# Antibody variants against restriction endonuclease fold toxin 7

The target is restriction endonuclease fold toxin 7 from Xanthomonadales, or possibly one domain of it: MRKVANIGDKVAVQMGSGKTRFPDGIIESISLSEVKNVSRQGLTSQIRDYLQFSRDNNLRFDLYTNDDTKISGPLQAIIDAGDINHVRLPMN

The starting binder is an antibody Fv: VH: EVQLVQSGAEVKKPGESLKISCKGSGYSFTFAFIGWVRQMPGKGLEWMGDIHFYEGKTYYSEKFKVQVTISADKSISTAYLQWSSLKASDTAMYYCARAQWVKSRSFVYWGQGTLVTVSS VL: DIVMTQTPLSLSVTPGQPASISCRSSQSLQVSENLNLLHWYLQKPGQSPQLLIYEGSKLYEGVPDRFSGSGSGTDFTLKISRVEAEDVGVYYCMQTVQSLQTFGQGTKVEIK

Binder residues are marked VH or VL, and numbering is sequential along each chain. All structures are computed, and every statement about binding is a prediction drawn from a modeled interface, with nothing measured.

The site spans two helical stretches of the target and their neighboring loops. One stretch presents R48, L51, Q52, R55 and D56 and leads into the loop bearing N58. The other presents A77, I78, D80 and A81 and leads into G82 and D83. CDR-H1 reaches both stretches, CDR-H2 lies against the first, and CDR-H3 engages both loops. VL meets target I30 and N58.

## VH Y54Q

With VH Y54Q, in CDR-H2, predicted binding is weaker than for the starting design. The tyrosine only grazes target R48 and Q52, and the glutamine variant cannot be placed reliably. The ring may offer useful surface that a flexible amide lacks, but such light contact does little to explain the result.

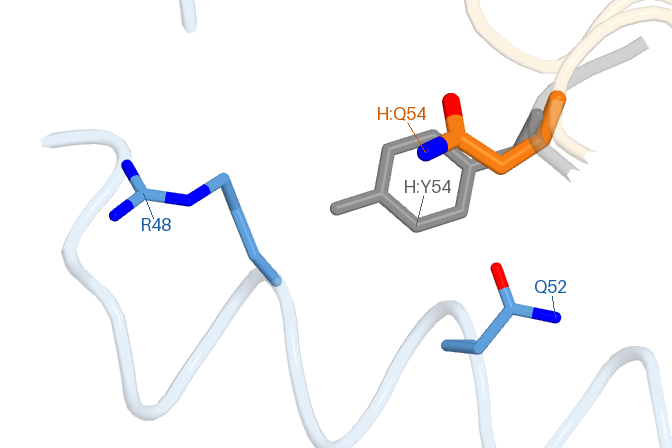
VH Y54Q near target R48 and Q52, with the old side chain in gray, the new one in orange and target residues in blue. Throughout, dashed lines are the polar contacts of just the one model drawn; the text counts only contacts that most of the models share.

## VL L35W

The CDR-L1 change VL L35W comes out behind the starting design in the prediction. Leucine rests against target I30, a pairing of two aliphatic side chains. With tryptophan the binding geometry is uncertain, perhaps because the rigid indole needs more room than this contact allows.

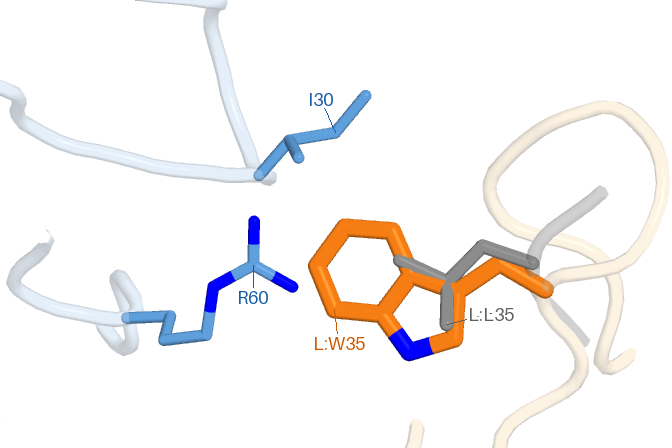
VL L35W beside target I30 and R60.

## VH V102H

VH V102H, in CDR-H3, is expected to reduce affinity. Valine forms a main-chain hydrogen bond with the backbone of target G82 and lies against G82, I84 and N85. The histidine variant yields no dependable model. A compact, nonpolar side chain plausibly fits better where the two backbones approach so closely.

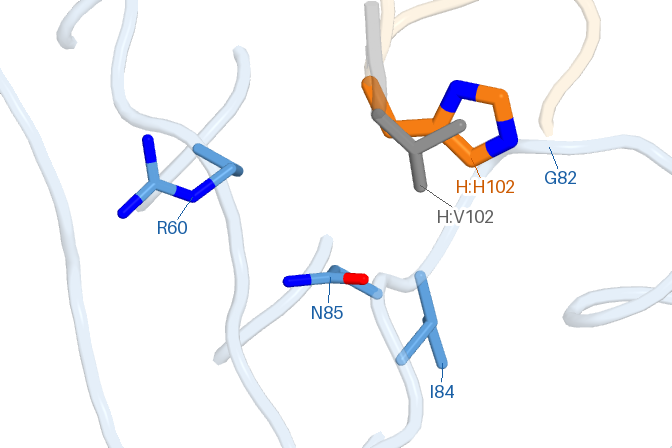
VH V102H with target R60, G82, I84 and N85.

## VL V31F

Predicted binding is weaker with VL V31F. In the starting design this CDR-L1 valine just brushes target I30. A larger hydrophobic group could in principle extend that contact, but the variant has no trustworthy placement, and the ring may be too bulky for the space.

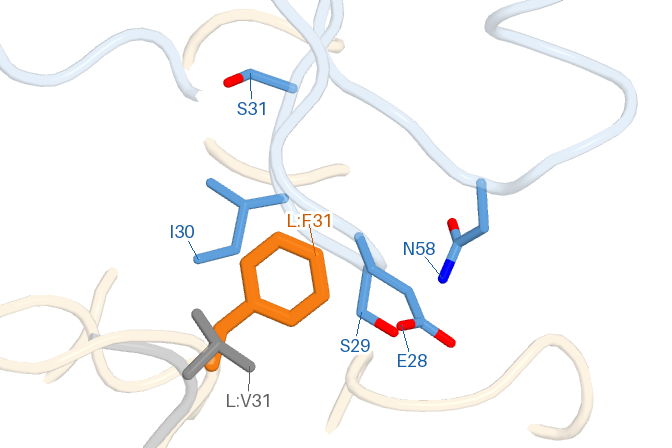
VL V31F, laid onto the earlier design's pose, near target E28, S29, I30, S31 and N58.

## VH F31K

The variant VH F31K falls behind the starting design in the prediction. The CDR-H1 phenylalanine touches target L51, I78 and D83, spanning hydrophobic residues from both helices. Lysine's position is unresolved, but it probably trades that broad nonpolar contact for a charge that is costly to bury.

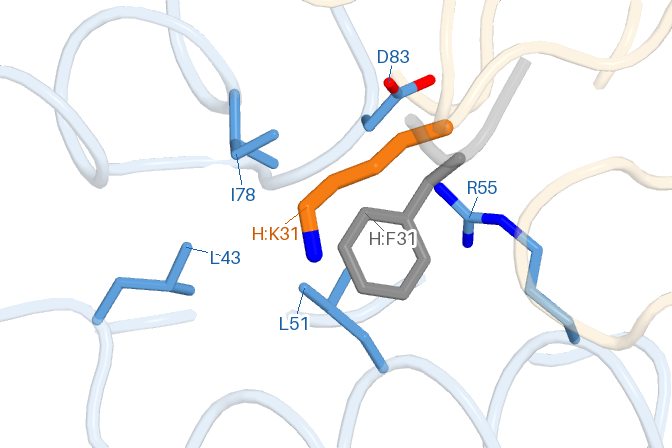
VH F31K, superimposed on the earlier design's pose, with target L43, L51, R55, I78 and D83.

## VH F31R

Arginine at the same position, VH F31R, is also expected to reduce affinity. Its flat guanidinium could in principle pair with target D83, yet no reliable arrangement emerges. Together, the two basic replacements suggest that covering target L51 and I78 matters more here than matching the nearby charge.

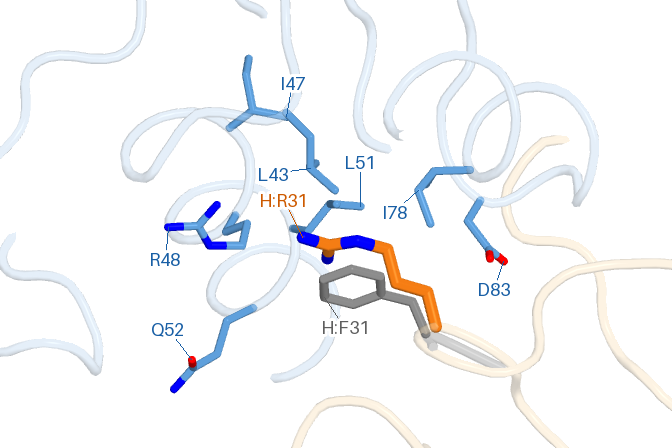
VH F31R, laid onto the earlier design's pose, among target residues including R48, L51, I78 and D83.

## VH S28F

VH S28F gives weaker predicted binding than the starting design. The small CDR-H1 serine sits against target A77, on the surface of a helix. The model leaves the phenylalanine's contacts in doubt; one reading is that the loop runs too close to the helix to admit a ring.

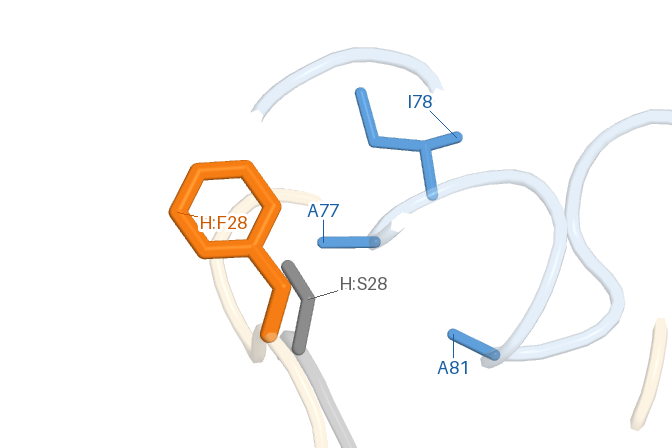
VH S28F next to target A77, I78 and A81.

## VH R98Y

In the prediction, VH R98Y comes out behind. Arginine, at the base of CDR-H3, forms a salt bridge with target D83. The variant cannot be positioned with confidence, but neutral tyrosine cannot replace that charge pairing, which is the likely cost. The starting design remains the best design so far.

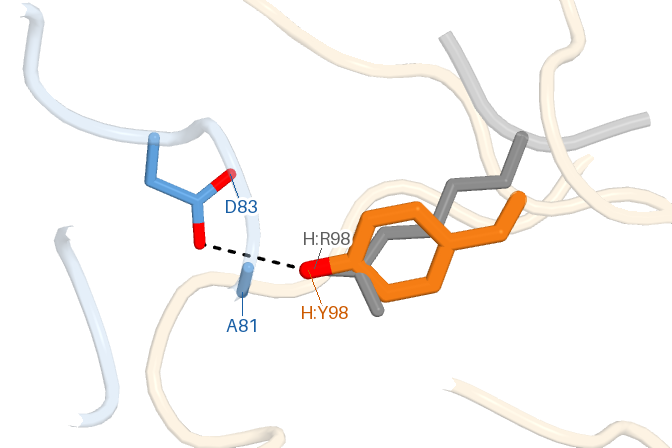
VH R98Y with target A81 and D83.

## VH T30E

With VH T30E, predicted binding is much stronger. The CDR-H1 threonine makes only marginal contact with target I78, whereas glutamate forms a salt bridge with target R48. The longer, acidic side chain appears to reach a complementary charge while giving up very little. The change is carried forward into the best design so far.

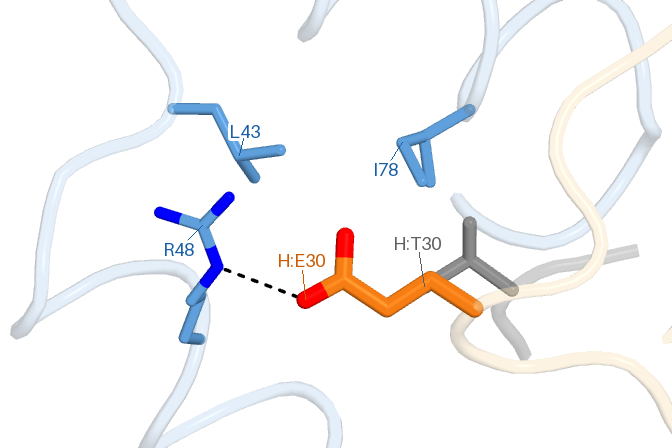
VH T30E near target L43, R48 and I78.

## VH E55S

Adding VH E55S leaves predicted binding about the same. The CDR-H2 glutamate lies against target Q52 and hydrogen-bonds to it, but is also close to the like charge of target D56. Serine makes no lasting contact, and a hydrogen bond from VH Q100 to the backbone of target A81 disappears too. Relief of repulsion may offset these losses. The glutamate stays.

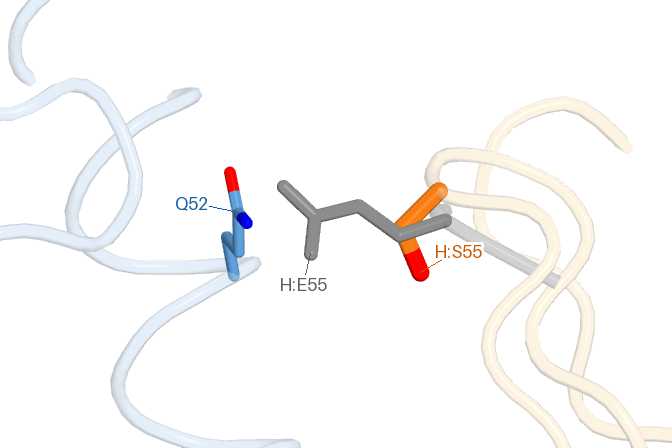
VH E55S beside target Q52.

## VH R105E

VH R105E is expected to reduce affinity sharply relative to the best design so far. The CDR-H3 arginine hydrogen-bonds to target N58, while the glutamate variant has no well-defined binding mode. Glutamate is shorter, reverses the charge and cannot donate a hydrogen bond when ionized; any of these could contribute.

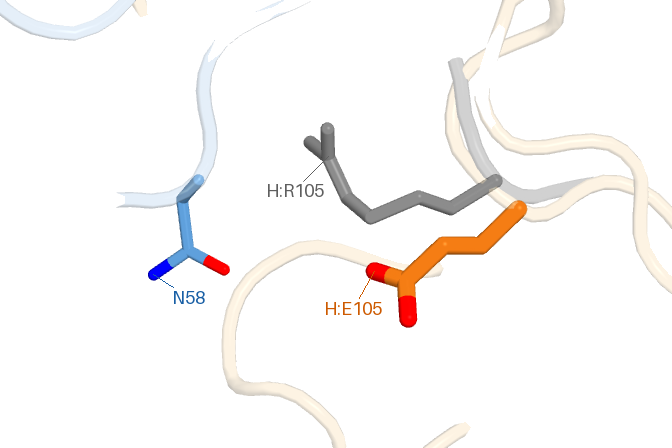
VH R105E with target N58.

## VL S99L

The CDR-L3 change VL S99L comes out ahead in the prediction. Serine has no persistent contact with the target, but leucine reaches target N58. Elsewhere, VL T96 gains a backbone hydrogen bond to N58, and VH H52 settles against target R55. The added nonpolar bulk may help seat the loop around N58. This change joins VH T30E in the best design so far.

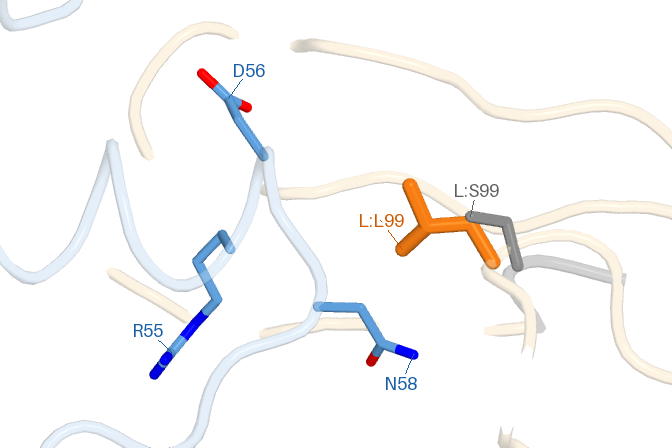
VL S99L near target R55, D56 and N58.

## VH R105S

Predicted binding becomes much weaker with VH R105S. The arginine's hydrogen bond to target N58 gives way to a glancing touch, and a new backbone hydrogen bond from VH F31 to target R55 does not compensate. Since neutral serine and acidic glutamate both fare poorly, the penalty probably comes from losing arginine's reach, donor groups or positive charge.

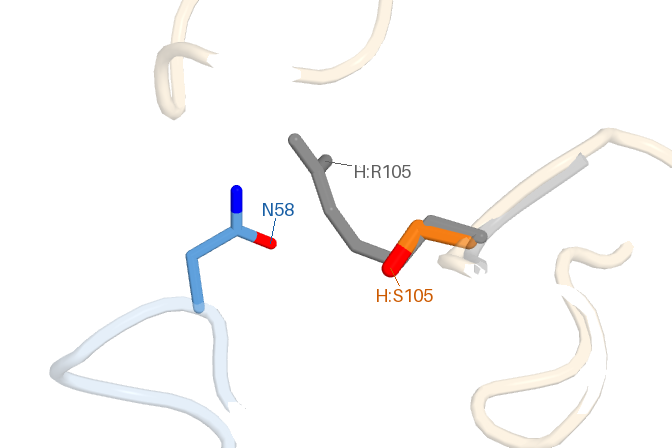
VH R105S with target N58.

## VL L99F

VL L99F is roughly level with the best design so far in the prediction. Leucine contacts target N58 alone, while phenylalanine spreads over D56, N57 and N58. These residues are polar, so covering more of them with a nonpolar ring may cost as much in hydration as it returns in packing. Leucine is retained.

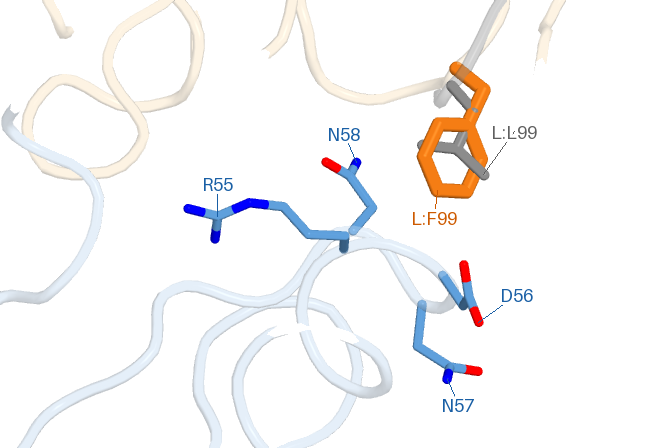
VL L99F alongside target R55, D56, N57 and N58.

## VH H52F

VH H52F, in CDR-H2, is expected to enhance affinity. Histidine contacts only target R55; phenylalanine lies across L51, Q52 and R55. A more hydrophobic ring plausibly suits the surface formed by this leucine and the aliphatic parts of its neighbors.

The surroundings shift as well. VH F33 gains contact with target R55 and VL V31 with target S29, while VH Y54 and VH E55 lose their contacts with target Q52, including the glutamate's hydrogen bond. The change is kept, alongside VH T30E and VL S99L.

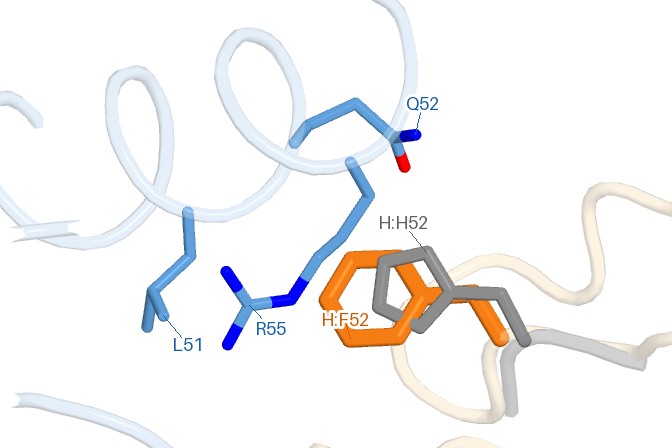
VH H52F with target L51, Q52 and R55.

## VH F52L

The variant VH F52L comes out behind the best design so far in the prediction. Leucine keeps the contact with target R55 but loses L51 and Q52. The contacts of VH F33 with target R55 and VL V31 with target S29 also go, although VH Y54 returns to target Q52. Hydrophobicity alone seems insufficient without the breadth of the phenyl ring, which is retained.

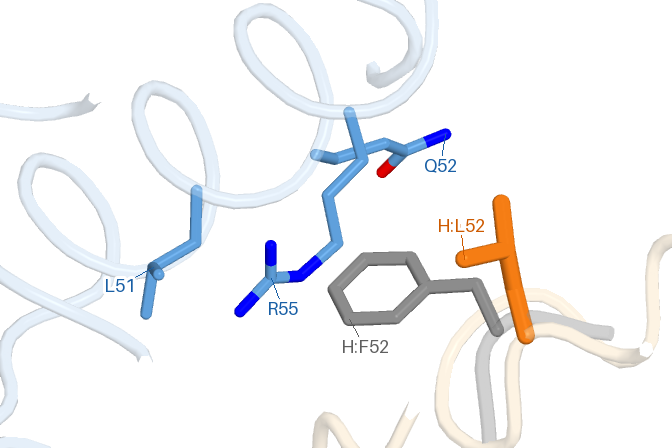
VH F52L with target L51, Q52 and R55.

## VH V102N

With VH V102N, predicted binding is weaker. Asparagine preserves valine's main-chain hydrogen bond to target G82 and its contacts with G82 and N85, and VH R105 even gains packing against target N58. The contacts therefore do not explain the outcome. As with histidine, a polar group may be harder to bury here, or valine's branching may help shape the loop. Valine stays.

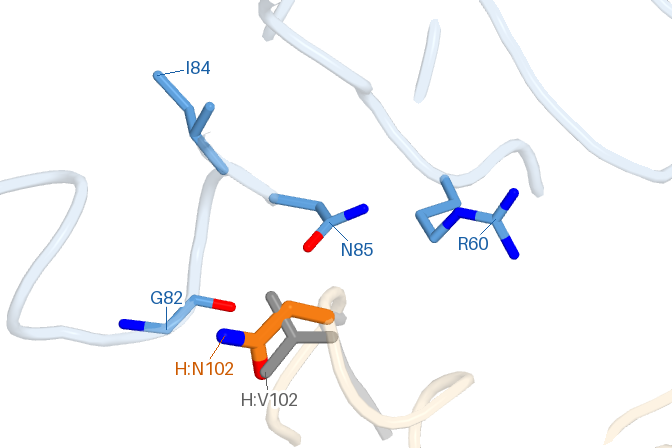
VH V102N near target R60, G82, I84 and N85.

## VH T30E/H52F with VL S99L

The best design overall carries these three changes: VH: EVQLVQSGAEVKKPGESLKISCKGSGYSFEFAFIGWVRQMPGKGLEWMGDIFFYEGKTYYSEKFKVQVTISADKSISTAYLQWSSLKASDTAMYYCARAQWVKSRSFVYWGQGTLVTVSS VL: DIVMTQTPLSLSVTPGQPASISCRSSQSLQVSENLNLLHWYLQKPGQSPQLLIYEGSKLYEGVPDRFSGSGSGTDFTLKISRVEAEDVGVYYCMQTVQLLQTFGQGTKVEIK

Its predicted binding is much stronger than that of the starting design, and its interface is modeled with confidence. In this model VH K57 forms a salt bridge with target D56, and VH Y59 hydrogen-bonds to target Q52 and D56. The salt bridge from VH E30 to target R48 is not among the final contacts, so it remains a tentative explanation for that change's benefit.

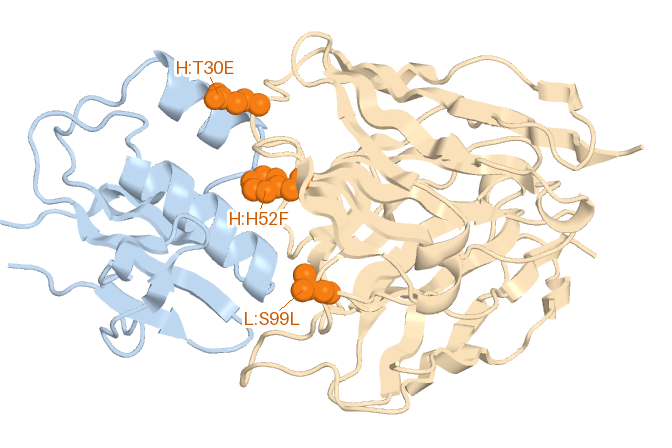
The final complex, with the target in pale blue, the binder in pale orange and side chains that differ from the start as orange spheres.

## What the target wants from a binder

On the helices, the predictions favor nonpolar aromatic rings: VH F31 over target L51 and I78, and VH F52 across target L51, Q52 and R55. Nearby they favor complementary charges, with arginine at VH 98 for target D83 and glutamate at VH 30 near target R48.

At the loops, the models rely on hydrogen bonds supported by packing. VH W101 and VH V102 bond backbone to backbone with target G82, and valine is preferred to either polar replacement. Target N58 is best served by arginine at VH 105, backbone hydrogen bonds from VL T96 and VL V97, and a hydrophobic side chain at VL 99, where leucine suffices.

The predictions argue most strongly against replacing VH R105. They also disfavor a positive charge at VH 31, leucine at VH 52, glutamine at VH 54, tyrosine at VH 98, and large aromatic groups at VH 28, VL 31 and VL 35. Added bulk appears to help only where the target offers both room and a suitable surface.